# Fitting a minibinder to a YlbF family regulator

The binder covered a largely helical surface of a YlbF family regulator from Alicyclobacillus, where exposed hydrophobic side chains lay among polar and charged ones. It was a 66-residue minibinder that presented two helices to this surface.

Target sequence: MNPYDKARELAQSIQSSEVARRLKDTKERIEQDSSTLAVLQEYRYREWELQTKLVDGQELTEAERESIDKLRNMVQSNPDIAVYLEAERQLTVMLMDIQDILSQTMDEFVFSHPGETDTAELD

Starting binder sequence: LKGMTIGQLKIAALILRYLDHKAGDAVIRAVDNGDSDAAVQRARDRLKTIHTAFQAVLDELERKTQ

Predicted structure:
């Protein structure tokens, strides 16, 4: 049994999945509409800014909260963006689950280091 | 990061974006729940680690695609 052949089969399964089809289809439609693409790009930039503020311990102003809430509503009301983001999330979870399957044997092959934690099961 | 392929970096970015969002939510929950200052700081430190890695991956992707 060749692991590389199995990995290619896995890649084909992912490529043929409903999640991958939704991602491809919605990505193409978003890219073809500059107004829709701009909304997604602004949403991602604002979410990134929020995370940076959380790292630094800064609070959002009321205006910043209202701006982010408006973008979240625009994203959720756009069918292509909403489907794209959910499919992206689903693909990410699938890849993390696959990584967990692969990593289940790693304890036999790798040394543990001080400071390593098993607290990765946040939901 | 310079030794990673664009494909490897794209997968890393996908996973780090998800983890960054989840870690940010954990900070918000700790603050809203009134958790201890130490617990809030631990959540912030974890978010900082993830966010820093995410930024580094995004920066390297930009470099390799420019």
């Amino acid at each position: 049994m060749n692991p590389y052949d199995k990995a290619r089969e896995l890649a084909q399964s992912i490529q043929s999945s409903e999640v991958a089809r939704r991602l491809k289809d919605t990505k193409e439609r978003i890219e073809q509409d500059s107004s829709t693409l701009a909304v997604l790009q602004e949403y991602r930039y604002r979410e990134w800014e929020l995370q940076t503020k959380l790292v630094d311990g800064q609070e959002l102003t009321e205006a910043e909260r209202e701006s982010i809430d408006k973008l979240r509503n625009m994203v959720q009301s756009n069918p292509d963006i909403a489907v794209y983001l959910e499919a992206e999330r689903q693909l990410t979870v699938m890849l993390m689950d696959i990584q967990d399957i692969l990593s289940q044997t790693m304890d036999e092959f790798v040394f543990s280091h001080p400071g390593e934690t098993d607290t990765a099961e946040l939901d | 990061l310079k030794g990673m392929t664009i494909g490897q970096l794209k997968i890393a970015a996908l996973i780090l974006r998800y983890l960054d969002h989840k870690a940010g939510d954990a900070v918000i929950r700790a603050v809203d729940n009134g958790d201890s200052d130490a617990a809030v700081q631990r959540a912030r430190d974890r978010l900082k680690t993830i966010h820093t890695a995410f930024q580094a991956v995004l920066d390297e992707l930009e470099r390799k695609t420019q």

At the outset, the binder's first helix lay against the target stretch from Glu88 to Met96 and also reached target Arg44, Gln51 and Leu54. Its second helix ran along the stretch from Trp48 to Gly57. Each round altered the best design so far, called the current lead, and was compared with it. All structures and outcomes here were computational predictions, with no experimental confirmation.

## Round 1: Leu14Val

Leu14Val, in the binder's first helix, was inferior to the starting design by the score and was dropped. Leucine had rested against target Glu88, Leu91 and Thr92, whereas valine reached only Thr92. The shorter side chain probably left too much of this patch uncovered.

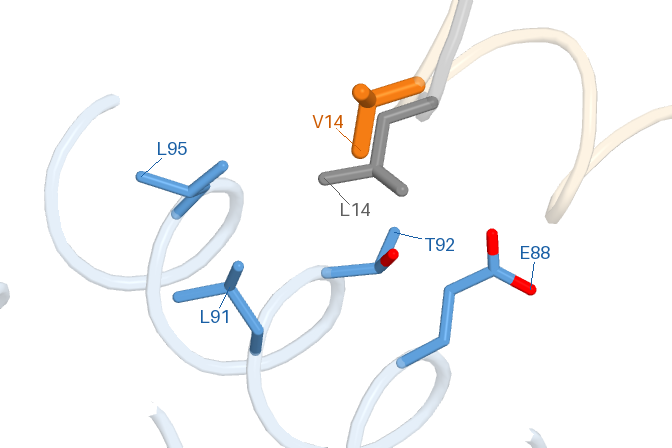
Leu14Val beside target Glu88, Leu91, Thr92 and Leu95, with the old side chain in gray, the new one in orange and target residues in blue. Dashes in these pictures mark polar contacts in a single prediction; the text follows the consensus of the predictions, so the two can differ.

## Round 2: Phe54Leu and Leu58Phe

Phe54Leu and Leu58Phe, both in the second helix, brought a predicted gain and entered the current lead. Binder position 54 stayed against target Trp48, and Phe58 now met that tryptophan too, where leucine had made no lasting contact. Binder Arg17 also formed a salt bridge with target Glu88. Fuller coverage of the indole ring may have helped, though neither substitution could be credited alone.

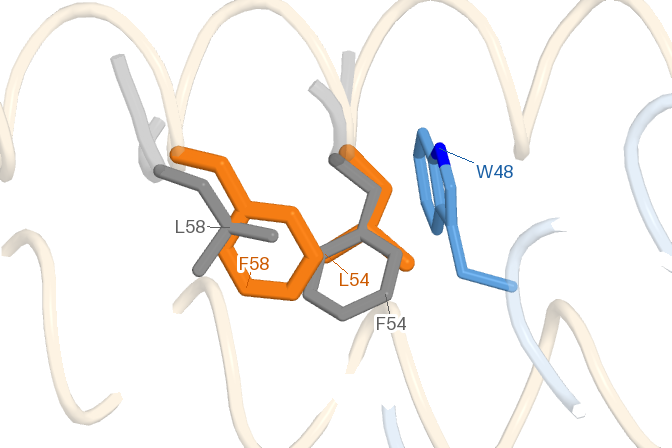
Phe54Leu and Leu58Phe with target Trp48.

## Round 3: Arg44Phe and Leu54Trp

With Arg44Phe and Leu54Trp in the second helix, predicted affinity decreased sharply, and both were discarded. Phe44 touched target Leu54 and Val55 but could not replace arginine's hydrogen bond to the backbone of target Leu54. Binder Trp54 still met target Trp48, while binder His51 and Gln55 lost contact with it. The missing bond, crowding by the new tryptophan, or both could have been responsible.

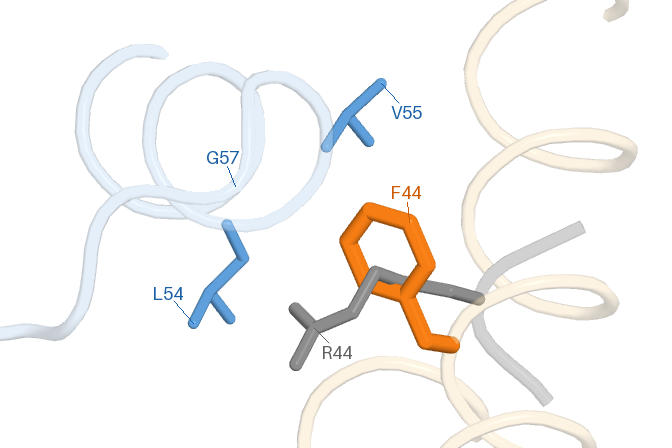
Arg44Phe near target Leu54, Val55 and Gly57.

## Round 4: His21Phe and Leu47Tyr

Combining His21Phe in the first helix with Leu47Tyr in the second produced a large predicted loss, so the current lead stood. His21 had grazed target Glu47 and Gln51, and phenylalanine found no stable partner. Tyr47 kept target Val55 and hydrogen-bonded to target Gln51, but gave up target Leu54. Binder Asp20 lost its own bonds to Gln51, suggesting that the new polar contact came at the expense of existing ones.

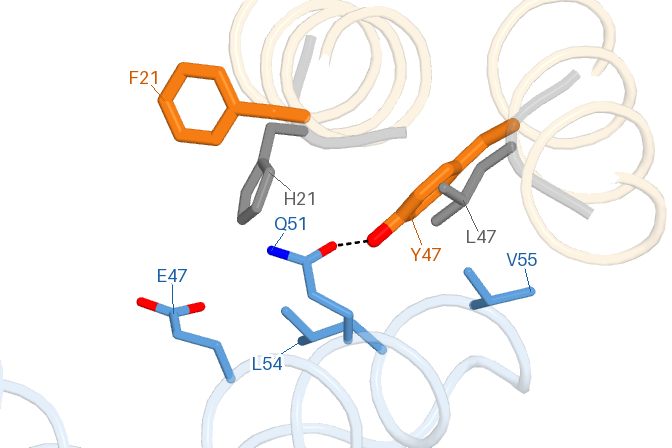
Leu47Tyr and His21Phe with target Glu47, Gln51, Leu54 and Val55.

## Round 5: Arg46Gln

Arg46Gln left predicted affinity essentially unchanged and was not adopted. In this comparison, neither residue at this second-helix position held a persistent contact with the target, which probably explained why removing the charge mattered so little.

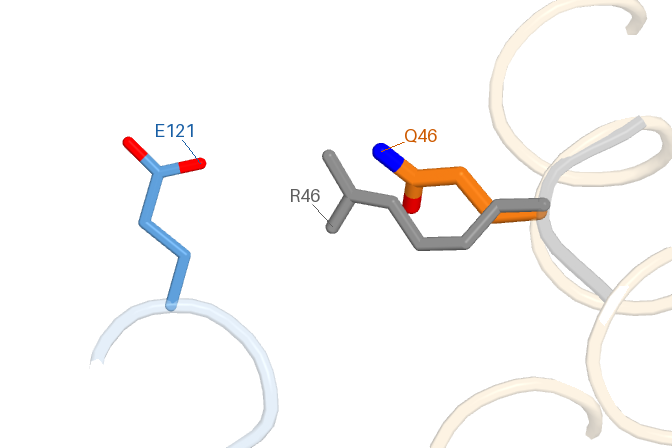
Arg46Gln with target Glu121.

## Round 6: His51Lys and Leu54Glu

The variant carrying His51Lys and Leu54Glu in the second helix was predicted to bind much more weakly and was rejected. Lys51 retained target Trp48, Gln51 and Val55, but lost histidine's packing and hydrogen bond with target Thr52. Glu54 placed a carboxylate against target Trp48, where leucine had offered a nonpolar surface. Either charge might have been costly to shield from water.

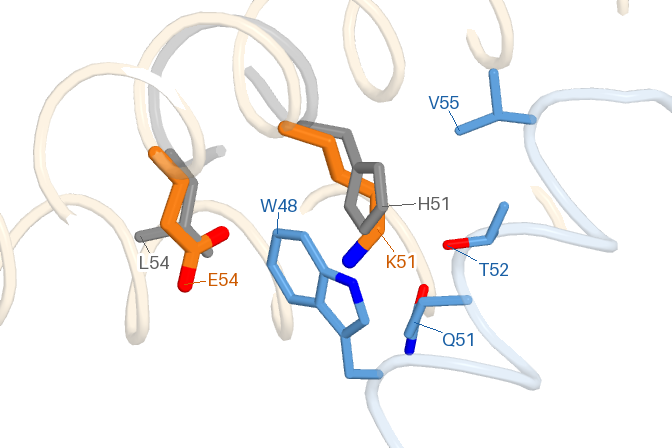
His51Lys and Leu54Glu with target Trp48, Gln51, Thr52 and Val55.

## Round 7: Gly24Phe

Gly24Phe, in the first helix, was superior by the score and became part of the current lead. Glycine had only brushed target Gln51 and Leu54. The ring settled against both and extended to target Glu47, Leu50 and Leu60, apparently filling a vacant, partly hydrophobic space.

Nearby, binder His21 gained a hydrogen bond to target Glu47, and binder Asp25 formed a salt bridge with target Arg72, though it also approached the like-charged Glu47. Binder Asp20 and Ile28 gave up some contacts.

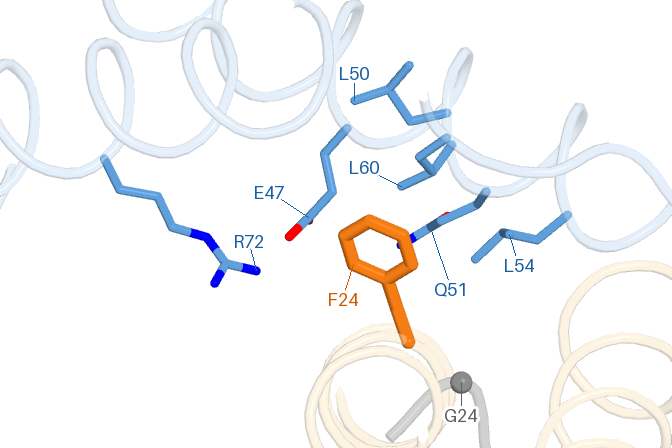
Gly24Phe among target Glu47, Leu50, Gln51, Leu54, Leu60 and Arg72.

## Round 8: Phe24His and Phe58Leu

Phe24His and Phe58Leu, one in each helix, caused a steep predicted loss and were set aside. His24 kept target Gln51 and Leu54 but no longer reached target Glu47, Leu50 or Leu60. Leu58 still touched target Trp48. The contacts pointed toward the smaller, more polar ring at position 24 as the likelier cause, although the pairing left that unproven.

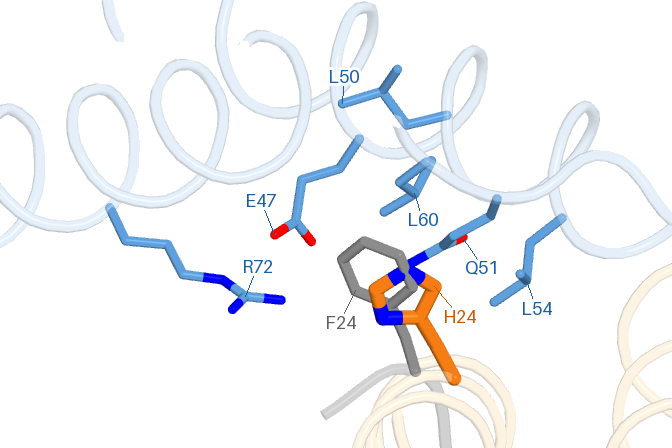
Phe24His with target Glu47, Leu50, Gln51, Leu54, Leu60 and Arg72.

## Round 9: Leu47Tyr

Tried alone, Leu47Tyr was far inferior by the score, and leucine stayed. Tyrosine again held target Val55 while losing target Leu54. On the other helix, binder Asp20 lost its hydrogen bond to target Gln51, and binder His21 and Phe24 lost their contacts with target Glu47. The bulky ring seemed to disturb how the neighboring helix sat, and it might have accounted for much of round 4 as well.

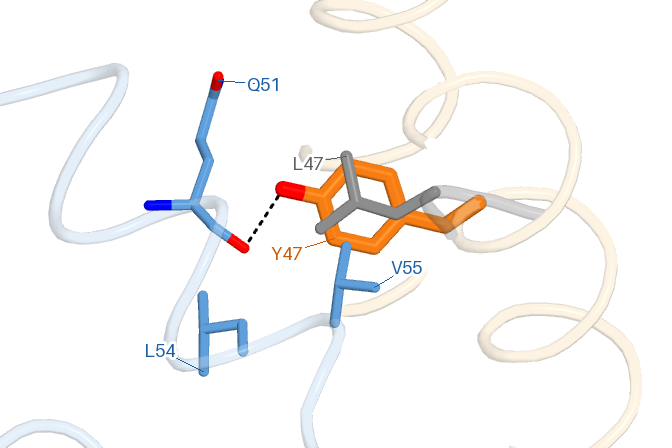
Leu47Tyr beside target Gln51, Leu54 and Val55.

## Round 10: His51Arg

Predicted affinity decreased with His51Arg, which was not kept. Arginine preserved histidine's packing with target Trp48, Gln51, Thr52 and Val55 and its hydrogen bonds to Gln51 and Thr52. It even added a bond to the Trp48 backbone, although binder Arg44 stopped resting on target Leu54. These contacts did not readily explain the result. A compact ring may suit this site better than a long, charged chain, which would also fit the lysine in round 6.

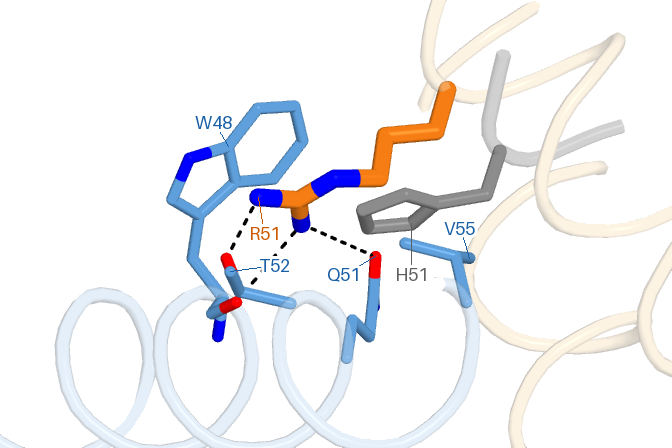
His51Arg with target Trp48, Gln51, Thr52 and Val55.

## Round 11: Asp25Ser and Leu47Asp

Asp25Ser in the first helix and Leu47Asp in the second gave a design predicted to bind far more weakly, and neither was retained. Serine escaped the like-charge pairing with target Glu47 but sacrificed the salt bridge to target Arg72. Asp47 scarcely reached target Leu54 and Val55, and binder His51 lost some contacts too. A short, charged side chain was probably a poor partner for those hydrophobic residues, though the lost salt bridge could have contributed.

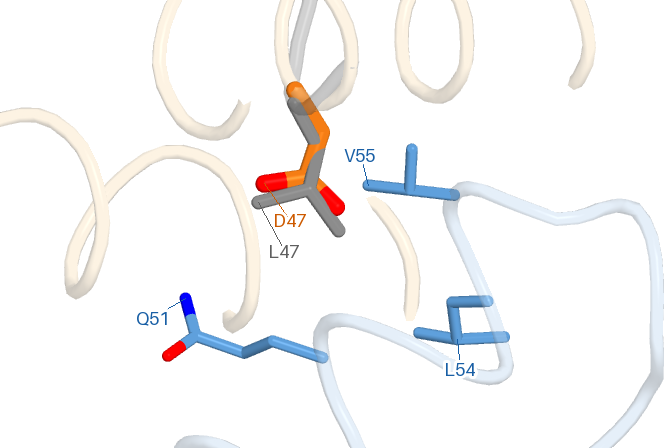
Leu47Asp near target Gln51, Leu54 and Val55.

## Round 12: Asp20Ala and Ile28Leu

Predicted affinity increased with Asp20Ala and Ile28Leu, and the current lead took on both first-helix substitutions. Alanine gave up aspartate's hydrogen bond to target Gln51 and made only glancing contact. Leu28 lay against target Arg65, as isoleucine had. Meanwhile, binder His21 gained packing with target Glu47, and binder Leu47 with target Gln51. The smaller residue may have let its neighbors settle closer, and both replacements generally favor helices, but their effects were not separated.

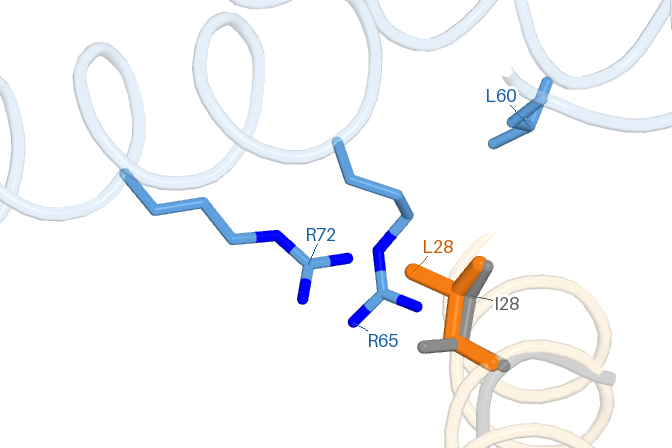
Ile28Leu with target Leu60, Arg65 and Arg72.

## Round 13: Leu14Met and Leu19Thr

Leu14Met with Leu19Thr, both in the first helix, scored about level with the current lead, which remained in place. Methionine kept target Leu91 and Thr92 but lost target Glu88. Threonine gave up only a faint contact with target Met96. Set beside the valine in round 1, this suggested that reaching Leu91 mattered more than touching Glu88.

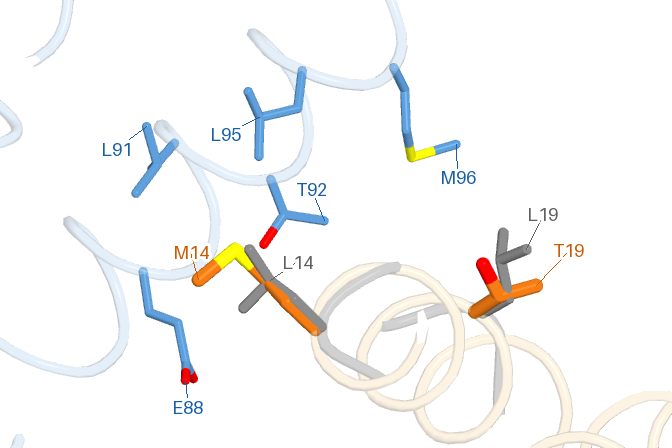
Leu14Met and Leu19Thr with target Glu88, Leu91, Thr92, Leu95 and Met96.

## Round 14: Leu28Trp and Leu47Ile

Leu28Trp and Leu47Ile together led to a predicted loss and were abandoned. Trp28 kept target Arg65 and added target Leu60. Ile47, however, touched only target Gln51, losing target Leu54 and Val55. Isoleucine branches closer to the backbone than leucine, so its shape may have failed here despite similar hydrophobicity. The tryptophan's own effect remained unknown.

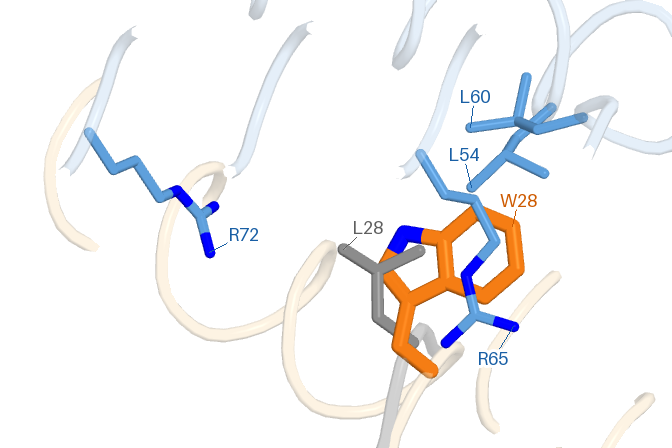
Leu28Trp near target Leu54, Leu60, Arg65 and Arg72.

## Round 15: Phe58Arg

Phe58Arg made no appreciable difference to predicted affinity, so phenylalanine stayed. Arginine also lay against target Trp48, and binder Arg17 regained a salt bridge with target Glu88. Arginine's flat, charged tip can stack on an indole ring, which might explain how it stood in for an aromatic residue.

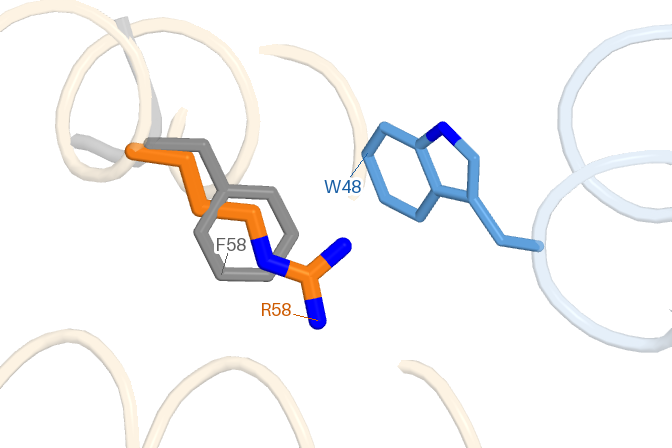
Phe58Arg beside target Trp48.

## Round 16: Ala20His and Gln55Ile

Ala20His and Gln55Ile, one in each helix, were jointly inferior by the score and went no further. His20 touched target Trp48 and Gln51 and hydrogen-bonded to the latter. Ile55 maintained glutamine's contact with target Trp48. Yet the packing that binder His21 and Leu47 had gained in round 12 disappeared. This fitted the idea that a larger residue at position 20 hindered its neighbors, without clearing Ile55 of a role.

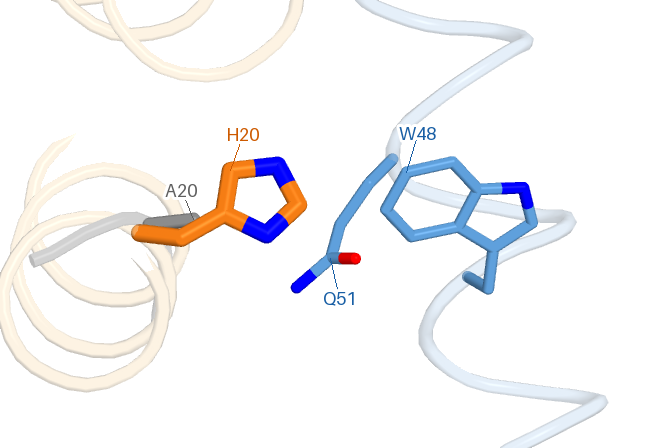
Ala20His with target Trp48 and Gln51.

## Round 17: Phe24Lys

With Phe24Lys, the binder was predicted to bind more weakly, and the current lead was unchanged. Lysine formed a salt bridge with target Glu47 and still touched target Leu50 and Gln51, but lost target Leu54 and Leu60. Its charge also sat near target Arg72, whose salt bridge with binder Asp25 vanished. The new ion pair apparently could not replace broad hydrophobic coverage.

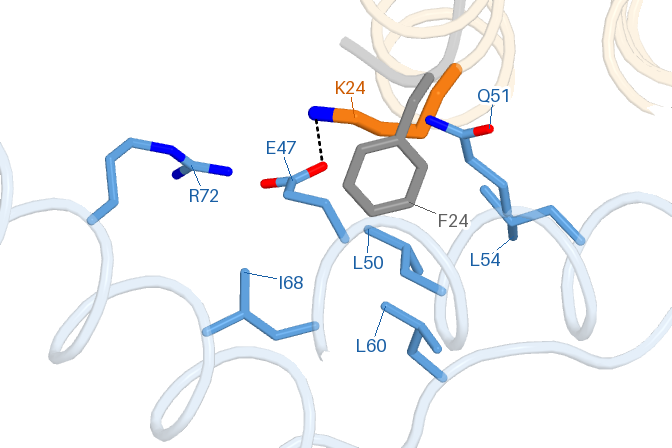
Phe24Lys among target Glu47, Leu50, Gln51, Leu54, Leu60, Ile68 and Arg72.

## Round 18: Arg44Ala and Leu54Ile

Arg44Ala and Leu54Ile, in the second helix, lowered predicted affinity and were not carried forward. Arginine had hydrogen-bonded to the backbone of target Leu54, Gly57 and Gln58 and formed a salt bridge with target Glu59, all beyond alanine's reach. Binder Ile54 still met target Trp48, but binder Gln55 lost that contact and binder His51 lost target Thr52. Removing arginine's network was a plausible cause, though isoleucine may have shared responsibility.

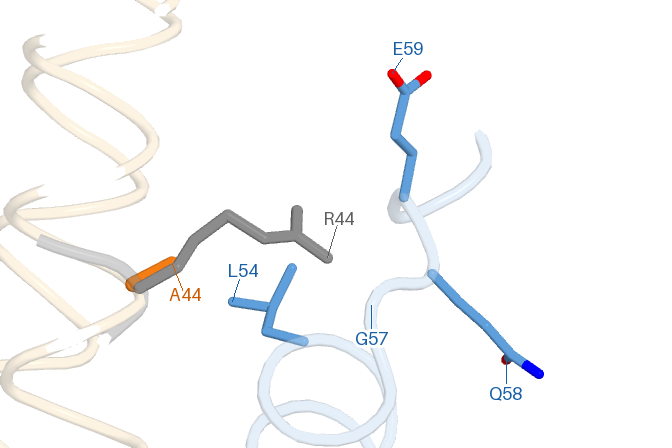
Arg44Ala near target Leu54, Gly57, Gln58 and Glu59.

## The final design

The best design came from round 12 and carried Asp20Ala, Gly24Phe, Ile28Leu, Phe54Leu and Leu58Phe. It was far superior to the start by the score, and its interface was predicted with confidence.

Final binder sequence: LKGMTIGQLKIAALILRYLAHKAFDAVLRAVDNGDSDAAVQRARDRLKTIHTALQAVFDELERKTQ

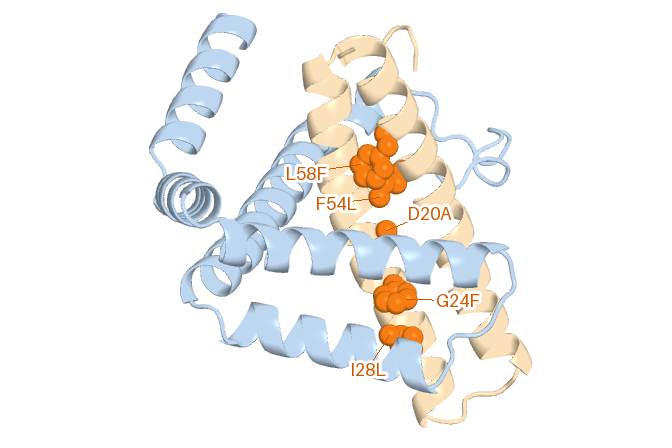
The whole final complex, with the target in pale blue, the binder in pale orange and side chains that differ from the start as orange spheres.

## What this target wants from a binder

The predictions favored hydrophobic shape matching around target Leu50, Leu54, Val55 and Leu60, supplied by phenylalanine at binder position 24 and leucine at 47. Histidine was preferred at binder position 51, against target Trp48 and Thr52. Binder Leu54, Gln55 and either phenylalanine or arginine at 58 completed the cover over Trp48. Binder position 14 appeared to need a nonpolar side chain long enough to reach target Leu91. Nearby, binder Ile15 and Tyr18 covered target Met96, but were never varied.

Among polar contacts, the predictions supported keeping binder Arg44 against the target's Gly57 to Glu59 loop and binder Asp25 near target Arg72, along with a small residue at position 20. All of that evidence came from paired substitutions.

The clearest choices to avoid were valine at binder position 14, lysine at 24, tyrosine at 47 and arginine at 51. Histidine at 24, aspartate or isoleucine at 47, lysine at 51, and tryptophan, glutamate or isoleucine at 54 appeared only in losing pairs. Overall, the predictions favored preserving close packing over adding a hydrogen bond or salt bridge at its expense.